A tryptophan stood at the centre of this site, just ahead of the two active-site cysteines of the target, a bacterial thioredoxin. The binder was an antibody Fv, numbered here sequentially along each chain. Every structure and every effect on binding was computed, and none was measured.

Target sequence: MASGVIEVKDATFKDEVLDATEPVLVDFWAEWCGPCRMMAPVVEQMAQAYSGKMKVAKLNVDENPESASAYGVMSIPTLILFKGGKAVERFVGFRPKQELARLVDAKL

Starting Fv: VH: QVQLVQSGAEVKKPGSSVKVSCKASGYTFTFSTISWVRQAPGQGLEYLGYIIPSDGYTNYNEKFKGRVTITADKSTSTAYMELSSLRSEDTAVYYCARSRVSDESSDGLDVWGQGTMVTVSS VL: DVVMTQSPLSLPVTLGQPASISCRSSQSLPYTIDLLRFNWFQQRPGQSPRRLIYKASDRASGVPDRFSGSGSGTDFTLKISRVEAEDVGVYYCMQRFKGQLTFGQGTKLEIK

In silico complex, binder last:
């Protein structure tokens, strides 16, 4: 298993993210987005580092516009941390793993 | 100080190829997307494709797929667009333009090159 | 694919008077992320295009405040409150949809 990152769609967003008992970090991305492509390996590293502590998911905004709109995703990449079905923090733009981990830890 | 400087005008025969360069300066080249847009005489703007220099990912307008190749050389901060099997209707000014990787402007084409006139005639 | 239709294609204006240019997308742009992908460009005679408006309504750096953008869904508008001689040129709307960039046909602004 090369990746712990779960693909989420509009149809599964409630079950996989909002109803999850653990925190969920969701990466909002698109194929054409350069910084999103730079962020992809960071997101995979986060999934590995936080196994058992936090679910890490990705959502393609071109294919899943309802979830992106519902959470006001205005640029990509945007990562949103969900706890108990609520968006508790968002991180806009590319960040190296160490910085992202620090920010996430402050909110877990 | 952010600049995109393109190679000079070209005159080509039908059936040949042209390769236009676009040298970036004043910013970190790998923190951008480079798009190519053309404008035939008296006509509007037409998207050809783009490259993401950091990993070489390309996306092409389907109309030109198979004839256009976009590349980037990170060591020289230069993007290239090659168009093959040229026809007279490919006569146009070819522009490169960048989009920053910042969260506010990632797909906005905020800096444009000066344009390269390519003339295809028999 | 998305088609962007501009109106009018030719716009003669008296100096000092307002101008308005419309752009209609063949697909709805109701979501906030789609608004981030809508831009207006100006191309003065003999020059490369330059960005005027991004995110449908935000002025690019160095663009005078007489330029404004608005709109949502399928309908977007560029307004110039008082046209100046330097505003002569062709204006293009553009959006990105699923990685593809689409331009409108252009609106040629001329001084009467």

In the starting model, heavy Tyr50, heavy Asp107, light Arg37 and light Arg96 surrounded that tryptophan, target Trp32. The heavy chain also covered the helix bearing target Gly34, Pro35, Arg37 and Met38, while the light chain reached across to target Asp62, Pro65, Ser69 and Met74. Each variant was made from, and compared with, the best design so far, its parent.

The first variant, heavy p.Asp55Leu with light p.Tyr31Phe, ranked worse. The aspartate had formed a salt bridge with target Arg37, and the tyrosine had rested against target Pro65 and Ser69. The variant could not be placed reliably, so its contacts were unknown. Losing either the charge or the hydroxyl might have been responsible.

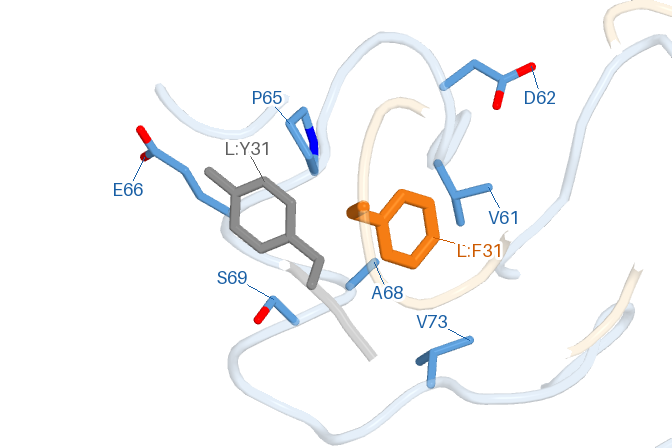
Light p.Tyr31Phe is shown with the old side chain in gray, the new one in orange, and target residues including Pro65, Glu66 and Ser69 in blue. Only one of the repeated predictions is pictured each time, with dashes for its possible hydrogen bonds; the text counts only contacts that most of the models share.

Heavy p.Tyr57His with heavy p.Val101Ser came out ahead in the prediction and became the parent. Histidine lay against target Arg37 as tyrosine had, and serine kept valine's contact with target Pro35. Both new side chains were smaller and more polar, but their unchanged partners left the gain unexplained.

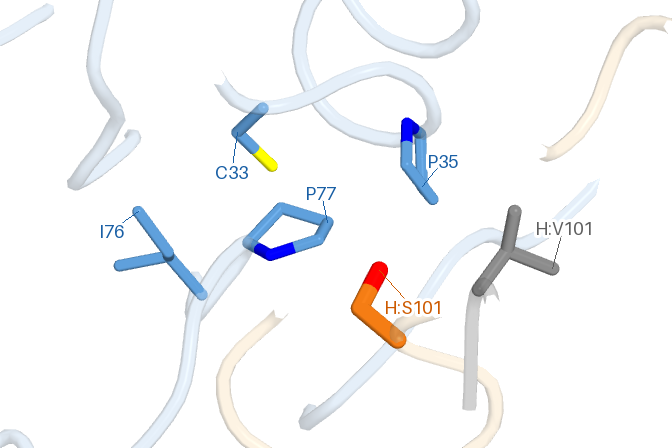
Heavy p.Val101Ser is shown beside target Cys33, Pro35, Ile76 and Pro77.

Light p.Arg96Phe with light p.Lys98His was predicted to diminish binding. Arginine had leaned on target Trp32, whereas phenylalanine found no stable partner, and light position 98 only grazed target Asp62 either way. Packing also disappeared between heavy Asp55 and target Arg37, and between light Thr32 and target Met74. A long cationic side chain can lie favorably along an indole, which the rigid phenyl ring may have been unable to reach.

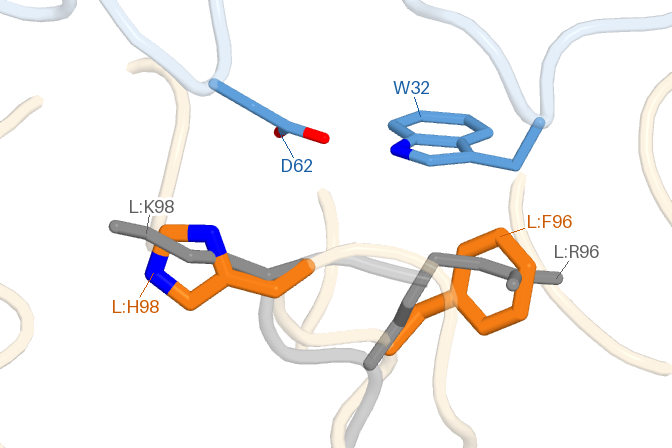
Light p.Arg96Phe and p.Lys98His appear with target Trp32 and Asp62.

With heavy p.Phe31Thr and light p.Arg37Gly, predicted affinity was essentially unchanged, and the parent stayed. Threonine merely brushed target Pro35 and Met38, where phenylalanine had packed against the methionine. Glycine gave up the salt bridge to target Asp62, and heavy Ser101 left target Pro35. These contacts therefore seemed dispensable in this parent.

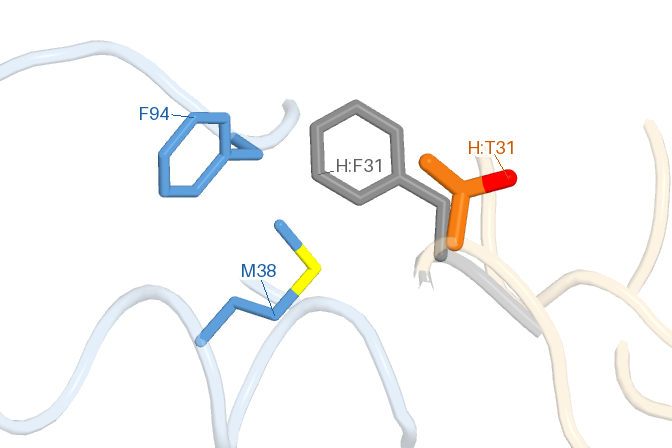
Heavy p.Phe31Thr is drawn with target Met38 and Phe94.

A variant combining heavy p.Phe31Val, p.Asp55Glu and p.Glu104Asp was predicted to bind worse. Valine reduced the packing on target Met38 to a glancing contact, and the shorter Asp104 lost a marginal reach to target Ser75 and Ile76. Glu55 preserved both the packing and the salt bridge with target Arg37, so keeping that charge pair was not enough to protect the combination.

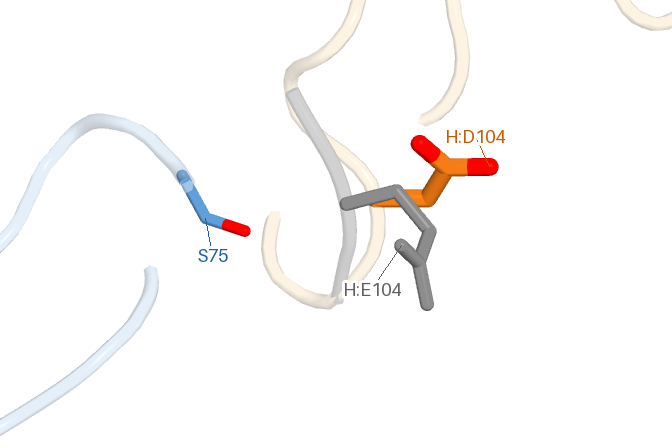
Heavy p.Glu104Asp is shown near target Ser75.

Heavy p.Thr33Ile with light p.Leu36Asn came out behind in the prediction. Threonine had hydrogen-bonded to the backbone of target Trp32, which isoleucine's side chain could not do. Leucine had covered target Met74 and Ser75, while asparagine scarcely reached the methionine. Heavy Asp107 also lost its contact with target Trp32. Each replacement plausibly put the opposite polarity where the original had suited its partner.

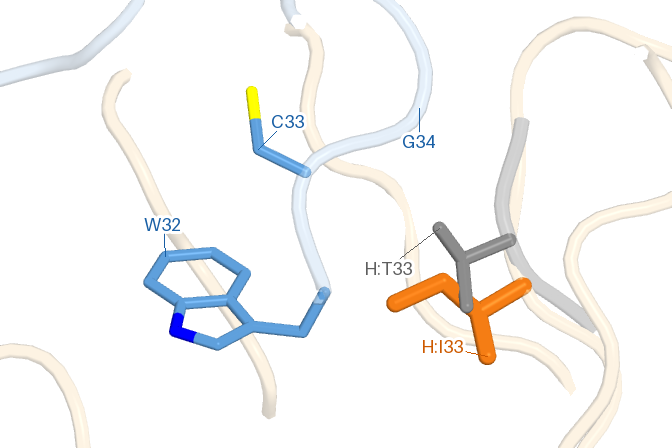
Heavy p.Thr33Ile appears beside target Trp32, Cys33 and Gly34.

Heavy p.Thr30Gln with heavy p.Asp107Trp was predicted to boost binding, and both were carried forward. Position 30 still only skimmed target Met38, but the new tryptophan packed against target Ile76 as well as Trp32. Elsewhere, heavy Glu104 met target Met74, light Tyr31 met target Glu66, and light Thr32 gained a backbone hydrogen bond to target Ser69, although heavy Ser101 left target Pro35. Exchanging a carboxylate for an indole on a hydrophobic patch was the likelier cause, though it was never tested alone.

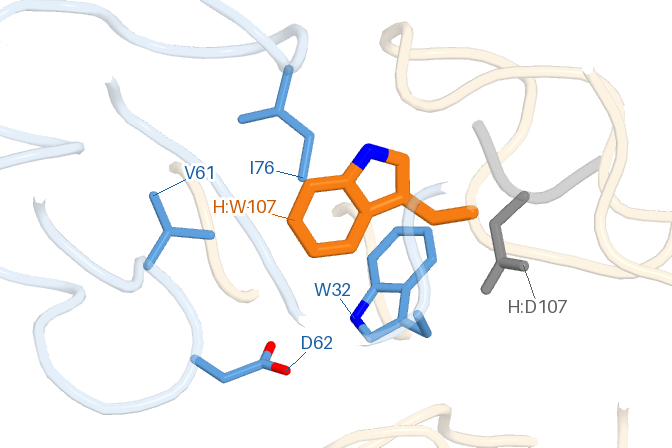
Heavy p.Asp107Trp is shown among target Trp32, Val61, Asp62 and Ile76.

With heavy p.Gln30Thr, heavy p.Ser54Tyr and light p.Pro30Leu, predicted affinity rose, and this variant became the parent. Neither the restored threonine nor the leucine made a steady contact. Tyrosine spanned target Arg37 and Met38, where serine had reached only the methionine, and its ring probably offered a broad face to both long side chains. Heavy Ser101 also gained a hydrogen bond to the backbone of target Ile76, and heavy Trp107 reached target Ser75, so the benefit may have been shared.

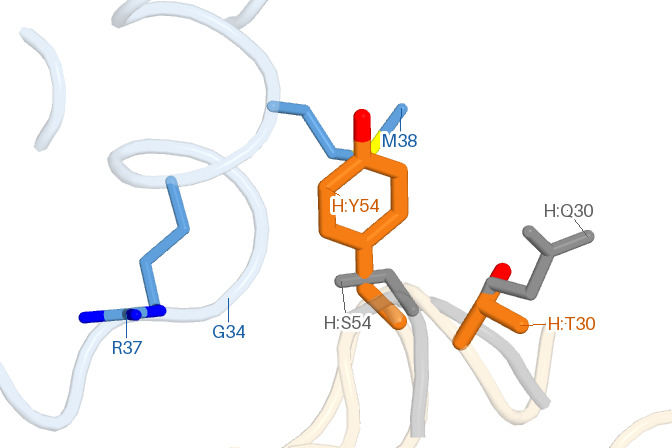
Heavy p.Ser54Tyr and p.Gln30Thr are drawn with target Gly34, Arg37 and Met38.

Heavy p.Asp55Asn, heavy p.Ser101Asn and light p.Tyr31Arg together ranked far worse. In the parent, these positions had supplied the salt bridge to target Arg37, hydrogen bonds to the backbone of target Ile76, and packing along target Pro65, Glu66 and Ser69. No trustworthy pose emerged, and with separate parts of the interface altered at once, the loss could not be assigned.

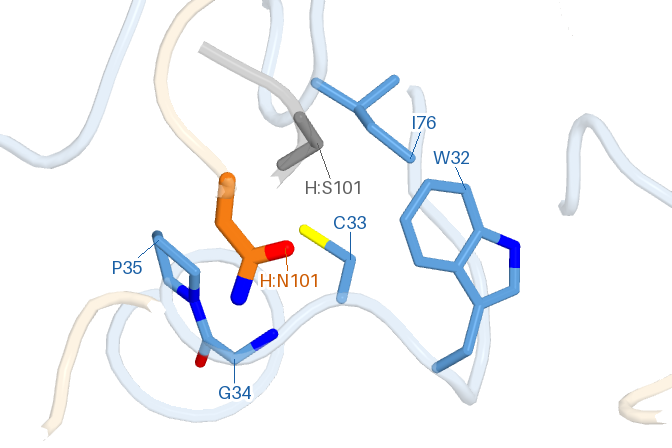
Heavy p.Ser101Asn is shown with the variant laid onto the parent's pose, near target Trp32, Pro35 and Ile76.

Heavy p.Ile52Tyr with light p.Arg96Leu was predicted to bind much worse. Isoleucine had fitted against target Trp32, Gly34 and Arg37. Tyrosine added a hydrogen bond to the backbone of target Gly34 and reached Met38, but left Trp32, which light Leu96 still touched. Heavy Tyr54 and Asp55 lost their packing on target Arg37, and heavy Ser101 came off target Trp32, suggesting that the larger ring crowded its neighbours.

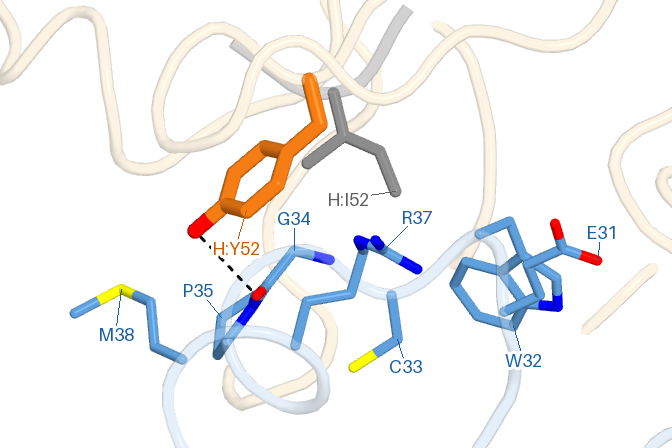
Heavy p.Ile52Tyr appears with target residues including Trp32, Gly34, Arg37 and Met38.

For heavy p.Ile52Met with light p.Tyr31Phe, predicted affinity fell sharply. Methionine kept isoleucine's partners and added target Cys33. Phenylalanine held target Pro65 and Glu66 but lost Ser69, and heavy Trp107 slipped off target Ser75. Isoleucine's branched shape or tyrosine's hydroxyl may have mattered, but such modest changes in contact hardly explained so large a drop.

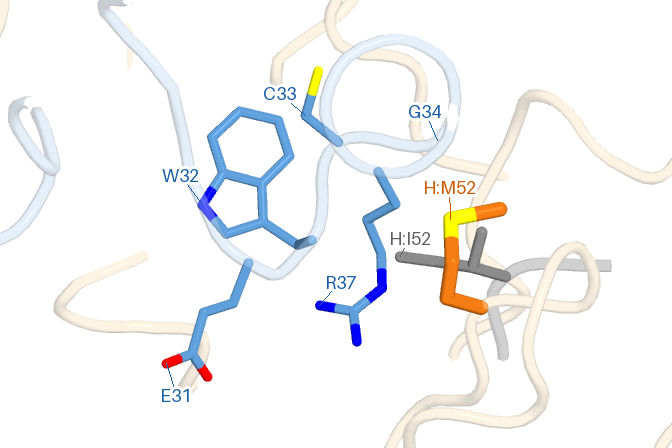
Heavy p.Ile52Met is shown beside target Trp32, Cys33, Gly34 and Arg37.

Heavy p.Tyr54Met with heavy p.Arg100Tyr came out far behind in the prediction. Methionine retained target Met38 but let go of Arg37, and position 100 lost its faint contact with target Trp32. Next door, heavy Ser101 lost its packing on that tryptophan and its hydrogen bonds to target Ile76. Heavy Arg100 may thus have helped to shape CDR-H3 while hardly touching the target itself.

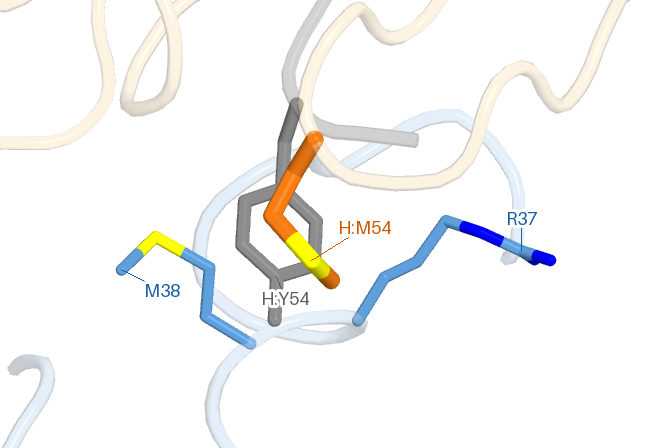
Heavy p.Tyr54Met is drawn against target Arg37 and Met38.

Light p.Leu36Asn with light p.Arg96Lys was predicted to diminish binding greatly. Asparagine traded packing on target Met74 for a hydrogen bond to its backbone, and lysine stayed against target Trp32 as arginine had. Heavy Ser101 lost packing and a hydrogen bond at target Ile76, and heavy Trp107 lost target Ser75. The new bond and the conserved charge apparently could not make up for a less well seated CDR-H3.

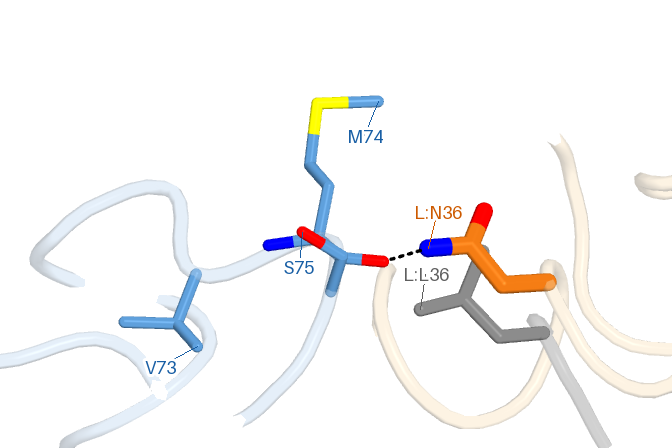
Light p.Leu36Asn appears next to target Val73, Met74 and Ser75.

Heavy p.Ser101Gly with light p.Thr32Ile ranked about level with the parent, which was retained. Glycine lost serine's side-chain contacts with target Trp32 and Ile76 but preserved the main-chain hydrogen bond to Ile76. Isoleucine kept the backbone bond to target Ser69 and the contact with Met74, and added packing on Ser69, while light Ile33 left target Ala68. The backbone may have mattered most at both positions, unless a gain offset a loss.

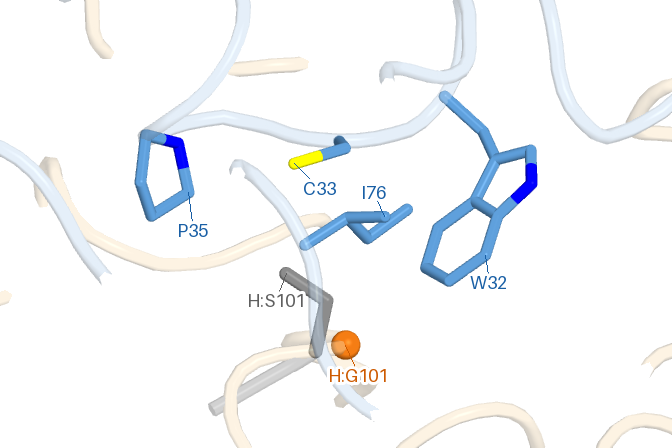
Heavy p.Ser101Gly is shown with target Trp32, Cys33, Pro35 and Ile76.

The variant carrying heavy p.Asp55Trp and light p.Tyr31Asn was predicted to bind far worse. Tryptophan replaced the salt bridge with packing on target Trp29, Arg37 and Ala40, while asparagine lost tyrosine's hold on the helix around target Pro65. The Fv shifted, and light Arg96 gained a salt bridge to target Glu31. However, heavy Thr33 and Tyr50 came away from target Trp32, and heavy Phe31 from target Met38, so the new contacts seemed to come at the centre's expense.

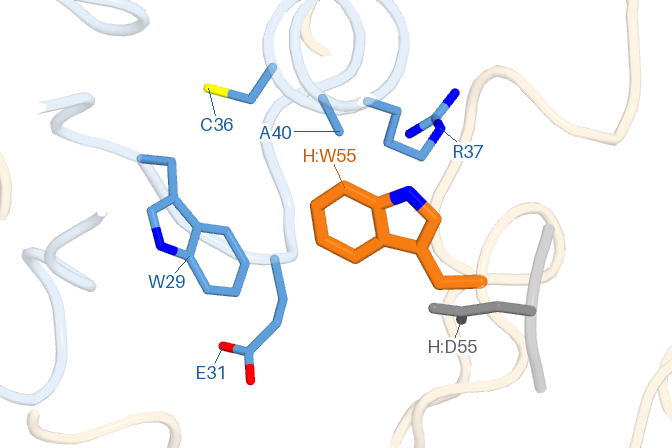
Heavy p.Asp55Trp is shown with the parent laid onto the new pose, near target Trp29, Glu31, Arg37 and Ala40.

Heavy p.Glu104Ile with light p.Lys98Arg ranked much worse. Glutamate had only grazed target Met74, whereas isoleucine packed against target Trp32, Met74 and Ile76 and made a main-chain hydrogen bond with the methionine. Arginine touched target Glu63 without lysine's salt bridge. Hydrogen bonds appeared from heavy His57 to target Arg37 and from heavy Ser102 to target Ile76, and light Asp34 met target Pro65, but heavy Ser101 lost target Trp32 and its bonds to Ile76. CDR-H3 had apparently slipped in register, which may have outweighed the added contacts.

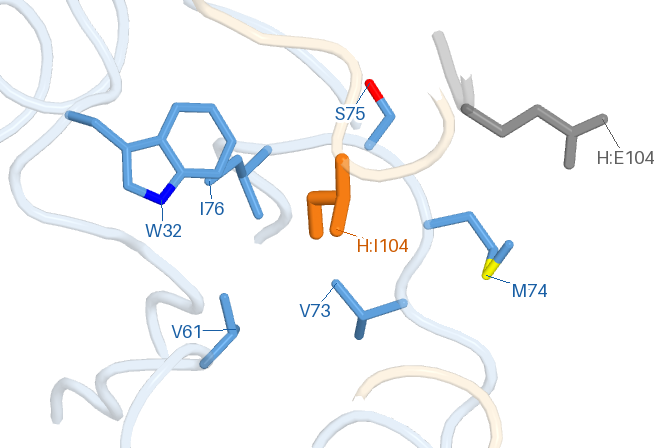
Heavy p.Glu104Ile appears with the parent laid onto the new pose, beside target Trp32, Met74 and Ile76.

With heavy p.Asp55Tyr, light p.Tyr31Ile and light p.Thr32Tyr, predicted affinity fell steeply. Heavy Tyr55 lay against target Trp29, Arg37 and Ala40 with no salt bridge, and light Ile31 had no lasting contact. Light Tyr32 only brushed target Pro65 and Ser69, without threonine's backbone bond or its contact with target Met74. The Fv adopted a different pose, perhaps because anchors on both chains had gone.

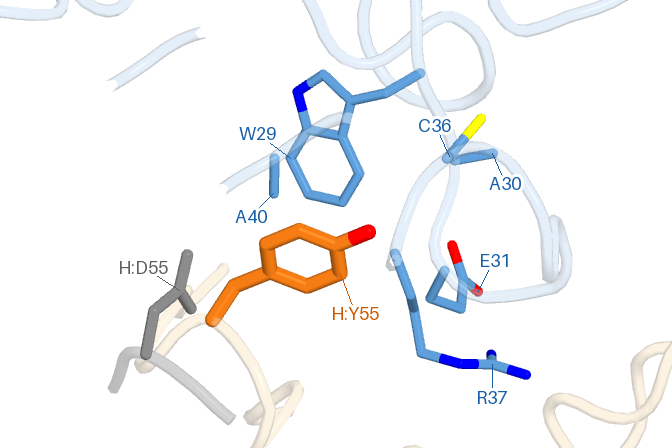
Heavy p.Asp55Tyr is drawn with the parent laid onto the new pose, near target Trp29, Arg37 and Ala40.

The best design overall was the eighth variant, which ranked far better than the start and had a confidently predicted interface. It carried heavy p.Ser54Tyr, p.Tyr57His, p.Val101Ser and p.Asp107Trp, together with light p.Pro30Leu.

Final Fv: VH: QVQLVQSGAEVKKPGSSVKVSCKASGYTFTFSTISWVRQAPGQGLEYLGYIIPYDGHTNYNEKFKGRVTITADKSTSTAYMELSSLRSEDTAVYYCARSRSSDESSWGLDVWGQGTMVTVSS VL: DVVMTQSPLSLPVTLGQPASISCRSSQSLLYTIDLLRFNWFQQRPGQSPRRLIYKASDRASGVPDRFSGSGSGTDFTLKISRVEAEDVGVYYCMQRFKGQLTFGQGTKLEIK

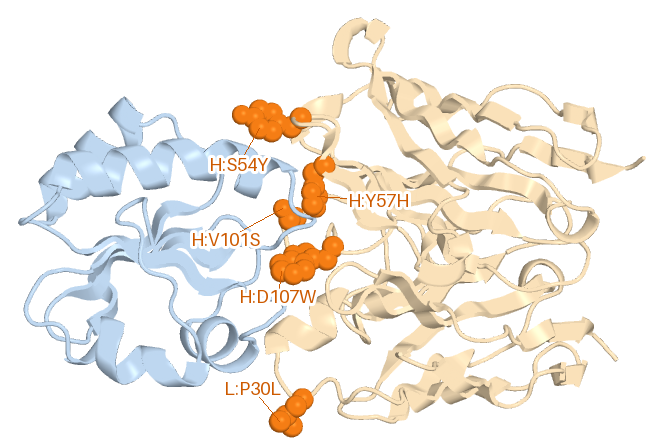
The whole final complex is shown with the target in pale blue, the Fv in pale orange, and the side chains that differ from the start as orange spheres.

The predictions favored a binder that enclosed target Trp32, with aromatics at heavy 50 and 107, a compact isoleucine at heavy 52, a hydrogen-bonding threonine at heavy 33 and arginine at light 96. Around target Arg37 they favored aspartate at heavy 55, flanked by tyrosine at 54 and histidine at 57. A small residue at heavy 101 suited the backbone of target Ile76, leucine at light 36 suited target Met74, and tyrosine at light 31 suited the helix around target Pro65. They disfavored uncharged residues at heavy 55, longer side chains at heavy 52, and replacements that unseated CDR-H3, even when these added contacts. Because replacements always came in combination, each of these preferences remained an inference.